Engineer: What surface of the target does this binder cover? The target is a bacterial phage tail assembly protein, or possibly one domain of it, and the design is a 91-residue minibinder.

Target: MKIIFKKPFNFEGKDYMDLDLDMDALTGRDLINANKEAVALGDASPVNEFSKTYLAAVAAKAAKVPVDMILSLPASDFTSLTLQVQNFLFGMESGVVEQSKNSEKLVC

Starting binder: SRAVVRNSIRMIREIEASMDQAFAMLRRAKKPGPVAKLQDALDRLFGYLMRHKKNIREFARRADLSDPENRALVEEGLRLANDVEEKARNN

The two are predicted to dock like this:
Amino acid sequence: MKIIFKKPFNFEGKDYMDLDLDMDALTGRDLINANKEAVALGDASPVNEFSKTYLAAVAAKAAKVPVDMILSLPASDFTSLTLQVQNFLFGMESGVVEQSKNSEKLVC
Amino acid sequence: SRAVVRNSIRMIREIEASMDQAFAMLRRAKKPGPVAKLQDALDRLFGYLMRHKKNIREFARRADLSDPENRALVEEGLRLANDVEEKARNN
Repeated sequence: MKIIFKKPFNFEGKDYMDLDLDMDALTGRDLINANKEAVALGDASPVNEFSKTYLAAVAAKAAKVPVDMILSLPASDFTSLTLQVQNFLFGMESGVVEQSKNSEKLVC
Repeated sequence: SRAVVRNSIRMIREIEASMDQAFAMLRRAKKPGPVAKLQDALDRLFGYLMRHKKNIREFARRADLSDPENRALVEEGLRLANDVEEKARNN
């Protein structure tokens, strides 16, 4: 899963044009650890699949970046990224995003 | 105790938003796997809703309802909880 930013995003002195989220490499332990990180960041959501903080932590695991980078994204890129992670966690196929298929490859 | 009710009201609003997302995703789900995952998430959300509704009812049983602040919290909380419950059952 590749998330392409609307503008170059600078984090800790490095410019990012995109993030590559290796979602298929995630394990159950990765998801448990992402939840622990979200809780440490103050997440109190009753079902974590709907928590923006949890979704950001999962994305950080998949991209091998600090969660703070994900949380620092412009709002539109953050929203696109968290929605794509959420769809993956529920097993929602590209067919559901068919009318935004090109958007998924460029933006979410 | 009022703080508990205010927190429950806040959580019920988050539960409603999450249920709305889950129902929208469920309308798009095509395969049994995603449908089962979304149904499980909705079951968990409903369980949390009922827990918060119970918290509000327990406050209402103990509280001095001649106090307008207590009455307003109970009325707001139970109305919200009942509305979200009805919405969930109708989807």

Analyst: It covers a mostly hydrophobic patch: target Pro46 and Val47 in a loop, Phe50 and Phe90 in helices, and Gly91 and Met92 in another loop. Two binder helices lie against it, also making polar contacts with target Glu49, Gln86 and Asn87. All structures and binding outcomes here are predictions, with no measured affinities behind them.

Engineer: What happens with binder glutamine 21 to threonine, alanine 29 to isoleucine and leucine 38 to valine?

Analyst: Predicted binding is much weaker. Binder Thr21 still touches target Phe50 but loses the hydrogen bond to Gln86, probably because it is shorter. The other mutated residues keep their partners, while binder Arg28 loses contact with target Met92. No single mutation can be blamed.

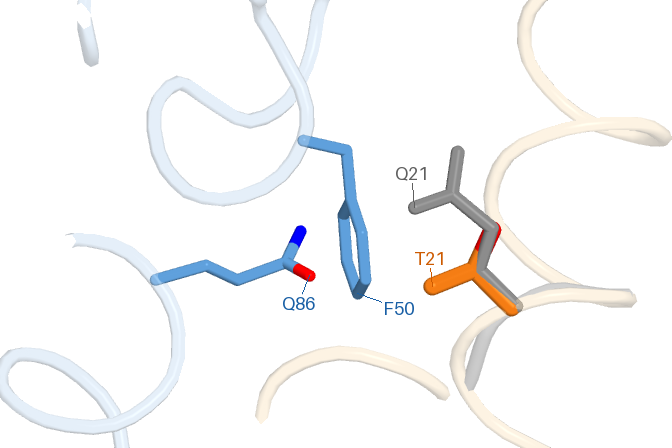
Glutamine 21 to threonine near target Phe50 and Gln86, with the old side chain gray, the new one orange and target residues blue. Each close-up shows one of several predicted models, with close polar atoms joined by dashes; some don't hold up in repeat predictions, and the text doesn't count them.

Engineer: And isoleucine 15 to alanine, alanine 22 to tryptophan and proline 34 to histidine?

Analyst: Computed binding drops sharply from the start, with no reliable placement of the binder. Its Ala22 originally sits against target Phe50, where tryptophan may not fit, though replacing binder Pro34 beside target Gly91 and Met92 could also matter.

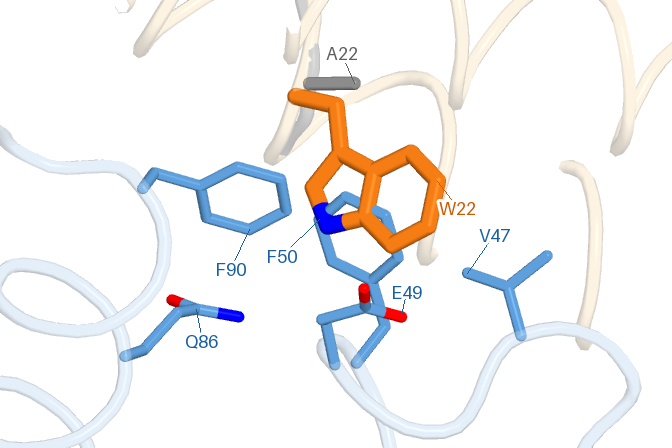
Alanine 22 to tryptophan, overlaid on the earlier pose near target Phe50 and Phe90.

Engineer: What about leucine 38 to methionine alone?

Analyst: It is predicted to be very harmful. Leu38, in the binder's second helix, rests on target Phe90, and with methionine the bound arrangement becomes uncertain. A flexible, unbranched chain may fill that space poorly.

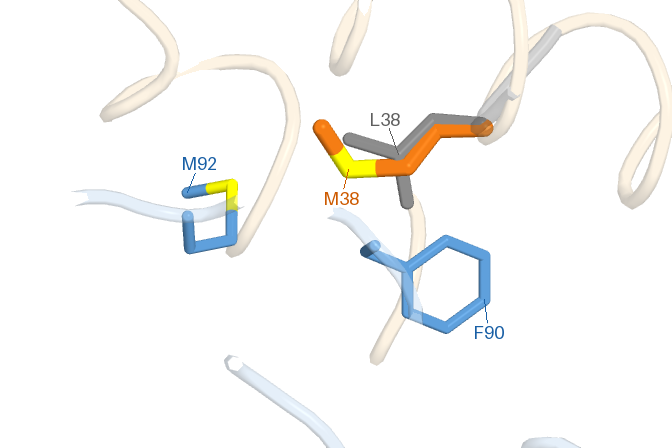
Leucine 38 to methionine, overlaid on the earlier pose near target Phe90 and Met92.

Engineer: How do serine 18 to isoleucine, methionine 25 to phenylalanine and arginine 28 to tyrosine fare?

Analyst: That variant is a far poorer predicted binder, without a convincing complex. Originally, binder Ser18 meets target Phe50, Met25 spans target Gln86, Phe90 and Met92, and Arg28 hydrogen-bonds to target Asn87. Bulky, stiffer replacements may disrupt this helix face.

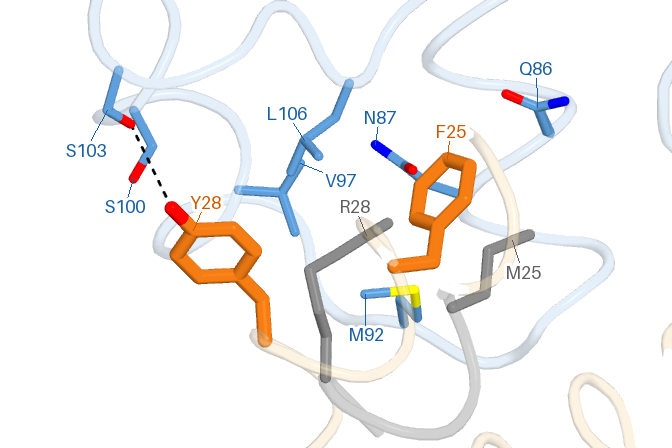
Methionine 25 to phenylalanine and arginine 28 to tyrosine, with target Gln86, Asn87 and Met92.

Engineer: Lysine 37 to valine?

Analyst: It is expected to reduce affinity greatly, and no dependable pose emerges. Binder Lys37 lies against target Phe90, so its long hydrocarbon stem may supply packing that valine cannot.

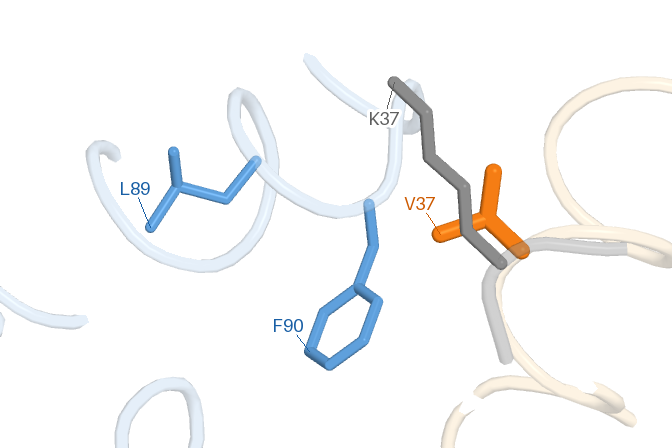
Lysine 37 to valine, with target Leu89 and Phe90.

Engineer: Tyrosine 48 to lysine?

Analyst: Predicted binding is stronger, and this variant replaces the start as the current lead. Binder Tyr48 touches target Pro46 and Val47, whereas lysine keeps only Pro46. Losing a contact doesn't explain the gain, but an aromatic ring may suit this spot poorly.

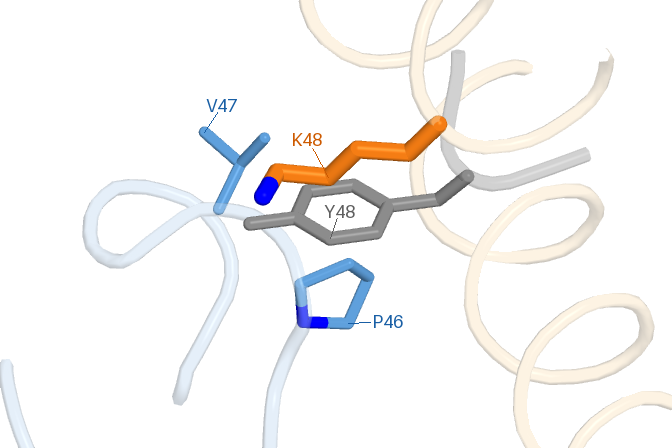
Tyrosine 48 to lysine, with target Pro46 and Val47.

Engineer: On that lead, what does glutamate 14 to tyrosine do?

Analyst: Computed binding is about the same, so Glu14 stays. Tyrosine keeps the contact with target Pro46 and adds one with Ser45, without evident benefit.

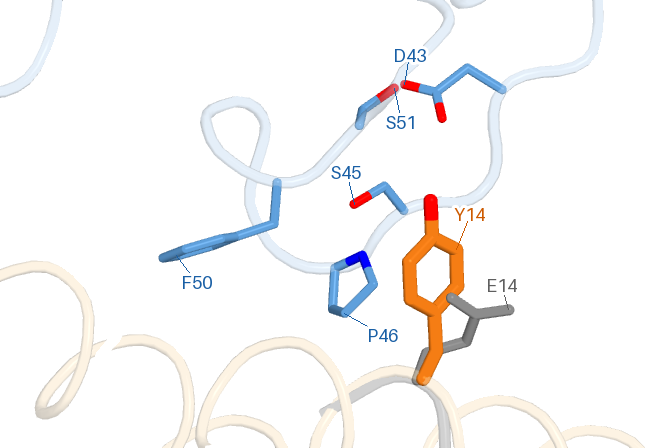
Glutamate 14 to tyrosine, with target Ser45 and Pro46.

Engineer: How about methionine 11 to phenylalanine, isoleucine 15 to arginine and arginine 44 to glutamine?

Analyst: Together they are predicted to be very harmful, leaving the binder's position unresolved. In the current lead, Met11 and Ile15 cover target Pro46, and Arg44 forms a salt bridge with target Glu49. Putting a charge against proline or removing that bridge could each be costly.

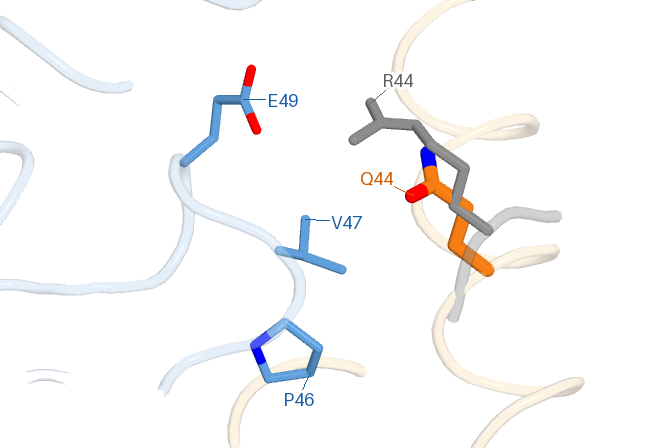
Arginine 44 to glutamine, with target Pro46, Val47 and Glu49.

Engineer: And leucine 49 to valine in the binder?

Analyst: Computed binding goes down. Neither side chain consistently touches the target, yet binder Ala29 loses its contact with target Met92. The effect may be indirect, since valine is less favorable in helices.

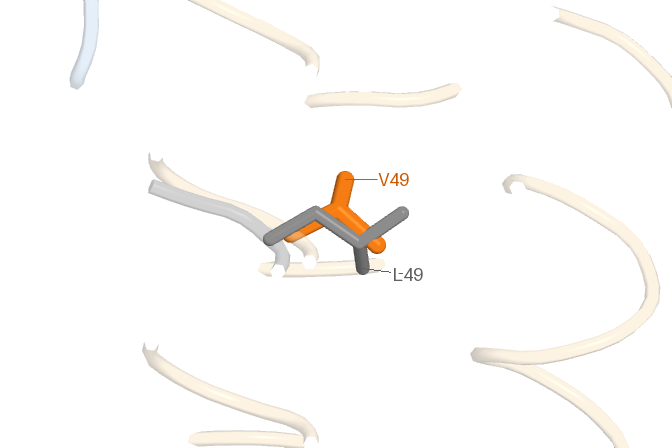
Binder leucine 49 to valine, with no target residue close enough to draw.

Engineer: What follows from isoleucine 15 to tyrosine, glutamine 21 to threonine and methionine 25 to arginine?

Analyst: Predicted binding is far weaker, with no trustworthy pose. The variant removes the glutamine that bonds to target Gln86 and introduces charge where methionine covers target Phe90 and Met92. Either could contribute, as could a larger residue beside target Pro46.

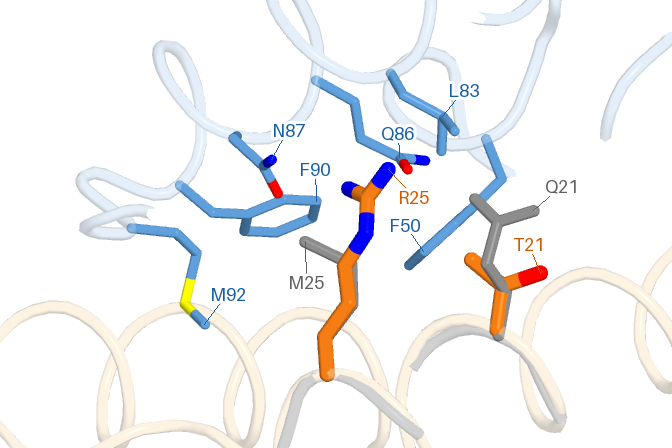
Methionine 25 to arginine and glutamine 21 to threonine, overlaid on the earlier pose near target Phe50, Gln86 and Phe90.

Engineer: Isoleucine 15 to tryptophan, alanine 22 to methionine and alanine 41 to proline?

Analyst: These are expected to reduce affinity severely, and the interface cannot be modelled with confidence. Both binder alanines sit against target Phe50 in the current lead, with Ala41 also meeting target Phe90. Larger residues may crowd the interface, and proline may distort the second helix.

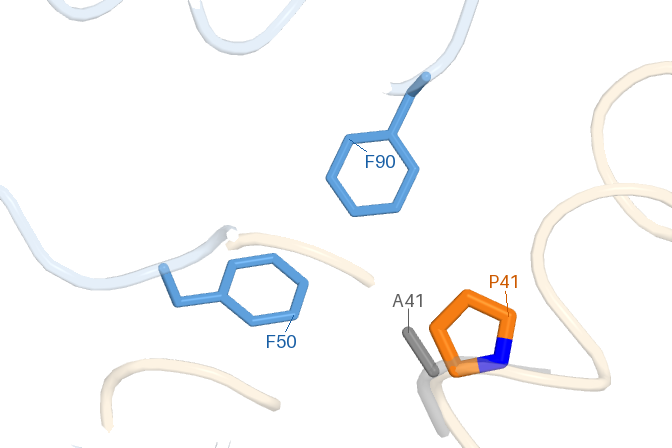
Alanine 41 to proline, overlaid on the earlier pose near target Phe50 and Phe90.

Engineer: What about serine 18 to asparagine?

Analyst: It is predicted to be helpful, and Asn18 joins Lys48 in the current lead. The side chain still meets target Phe50, while binder Glu14 gains a hydrogen bond to target Ser45. A modestly larger polar residue may seat the first helix better against that loop.

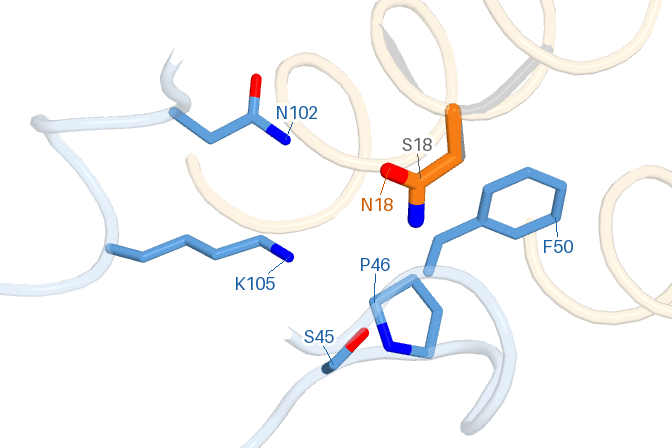
Serine 18 to asparagine, with target Ser45, Pro46 and Phe50.

Engineer: And leucine 38 to isoleucine?

Analyst: It is predicted to be harmless but no improvement, so Leu38 stays. Isoleucine keeps the contact with target Phe90, though binder Met25 loses target Gln86. Given the methionine and valine variants, this site may prefer a branched chain of leucine's size, although valine is never tested alone.

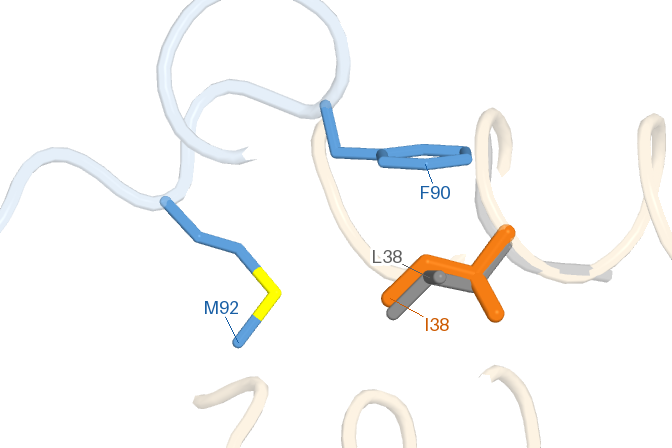
Leucine 38 to isoleucine, with target Phe90 and Met92.

Engineer: How do asparagine 7 to phenylalanine, methionine 11 to glutamine and aspartate 43 to glycine fare?

Analyst: Computed binding goes up, and all three enter the current lead. Binder position 11 trades packing against target Pro46 for a hydrogen bond to the backbone of target Ala44, and binder Glu14 adds packing against target Ser45. Binder positions 7 and 43 make no lasting contact with the target before or after. An amide suits exposed loop backbone, but its contribution is not isolated.

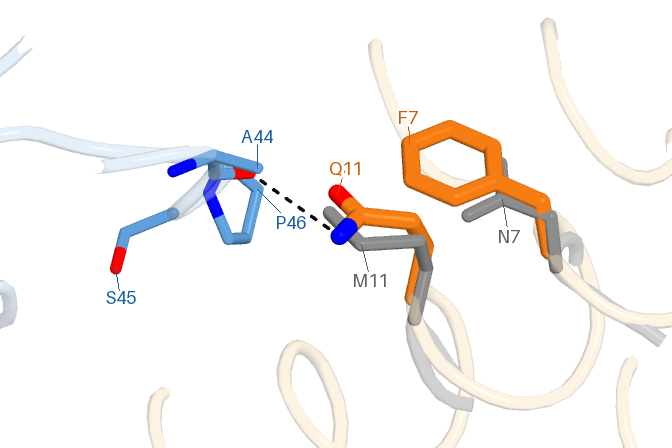
Methionine 11 to glutamine and asparagine 7 to phenylalanine, with target Ala44, Ser45 and Pro46.

Engineer: Glutamine 21 to methionine, arginine 44 to methionine and leucine 45 to glycine?

Analyst: The result is a much poorer predicted binder whose placement is uncertain. Methionines cannot reproduce the polar links to target Gln86 and Glu49, and glycine removes a side chain covering target Val47 and Phe50. Any of these losses might matter.

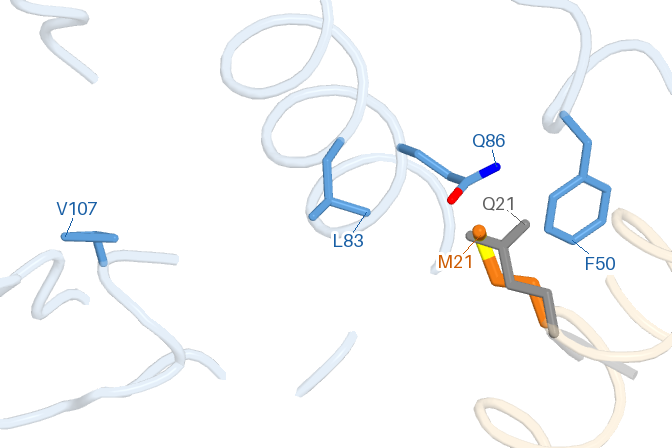
Glutamine 21 to methionine, with target Phe50 and Gln86.

Engineer: What about alanine 29 to methionine, arginine 44 to asparagine and lysine 48 to glutamate?

Analyst: Computed binding falls steeply. Binder Met29, Glu48 and Phe7 gain packing against target Met92, Pro46 and Ala44, respectively. However, binder Asn44 only grazes target Val47 and has no salt bridge to Glu49. Losing positive charge near that glutamate plausibly outweighs the added packing.

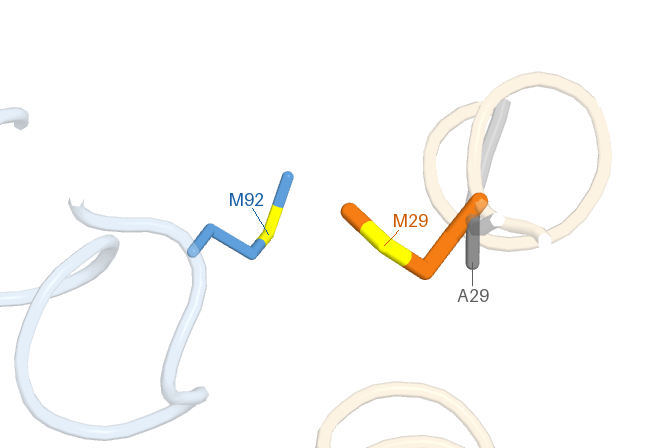
Alanine 29 to methionine, with target Met92.

Engineer: And methionine 25 to phenylalanine by itself?

Analyst: Predicted binding is weaker. Both side chains touch target Gln86, Phe90 and Met92, so the contacts don't explain it. Flexible methionine may conform better to that surface.

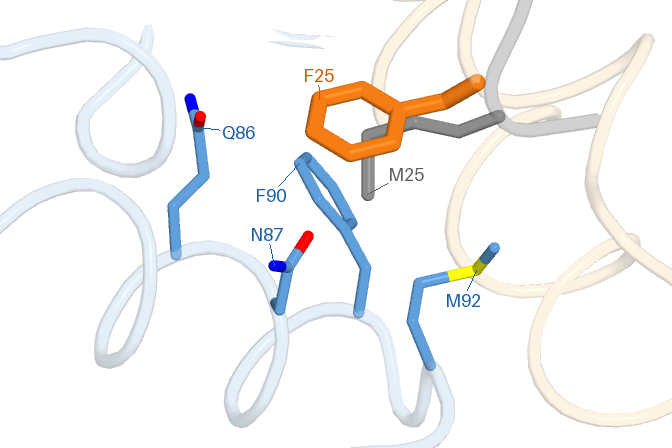
Methionine 25 to phenylalanine, with target Gln86, Phe90 and Met92.

Engineer: How about asparagine 18 to phenylalanine, arginine 28 to aspartate and proline 34 to tyrosine?

Analyst: That combination is predicted to be very harmful, with no well-defined complex. In the current lead, Asn18 meets target Phe50, while Arg28 and Pro34 both touch target Met92. The new rings may crowd those sites, and aspartate lacks arginine's reach.

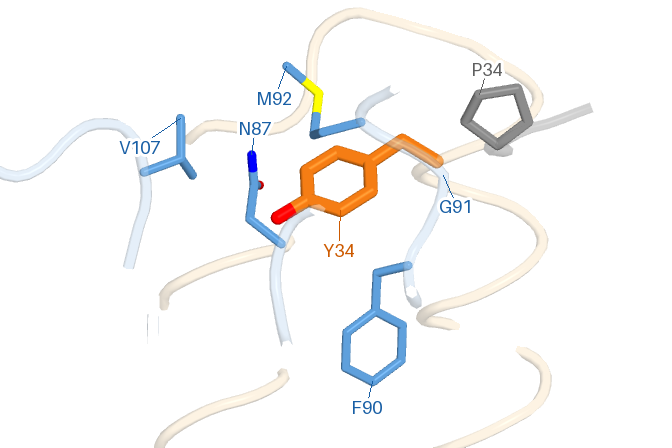
Proline 34 to tyrosine, with target Phe90, Gly91 and Met92.

Engineer: Lysine 48 to phenylalanine?

Analyst: That is expected to reduce affinity. Lys48 only brushes target Pro46 in the current lead, while phenylalanine lies against target Pro46 and Val47, as the original tyrosine does. Both rings fare worse than lysine, suggesting that aromatic packing is unhelpful here.

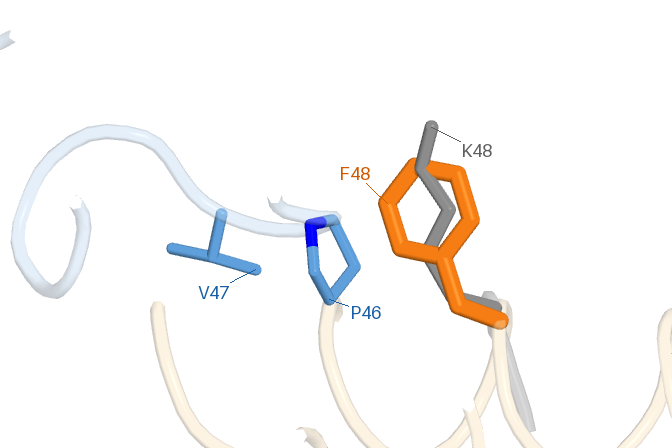
Lysine 48 to phenylalanine, with target Pro46 and Val47.

Engineer: Which design is best overall?

Analyst: The current lead, which carries asparagine 7 to phenylalanine, methionine 11 to glutamine, serine 18 to asparagine, aspartate 43 to glycine and tyrosine 48 to lysine. It is a far better predicted binder than the start, with a confidently modelled interface.

Final binder: SRAVVRFSIRQIREIEANMDQAFAMLRRAKKPGPVAKLQDALGRLFGKLMRHKKNIREFARRADLSDPENRALVEEGLRLANDVEEKARNN

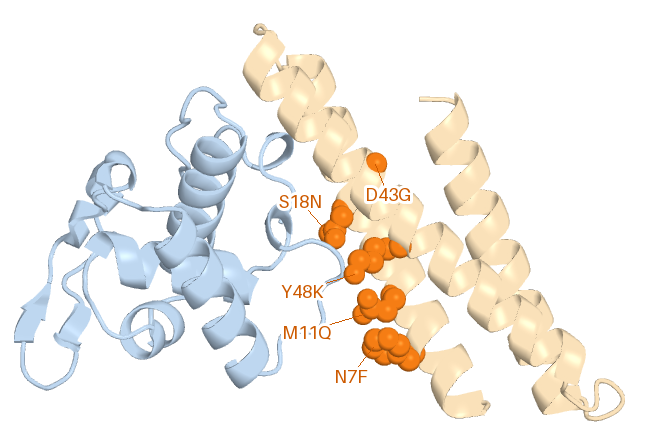
The final complex, with the target pale blue, the binder pale orange and side chains that differ from the start as orange spheres.

Engineer: What does this target want from a binder?

Analyst: The predictions favor closely fitted packing over target Phe50, Phe90 and Met92. Single mutations in the binder support flexible Met25, long Lys37 and leucine or isoleucine at position 38. Combined mutations suggest, less firmly, keeping binder Ala22 and Ala41 small and retaining Ile15, Pro34 and Leu45.

Around that core, the predictions favor polar binder residues: Asn18 beside target Phe50, Gln11 and Glu14 bonding to the target's Ala44 and Ser45, Gln21 reaching target Gln86, and Arg44 pairing with target Glu49. They disfavor phenylalanine at binder position 25, aromatic rings at 48, methionine at 38 and valine at 37 or 49, and probably also a new proline within the second helix or loss of the salt bridge.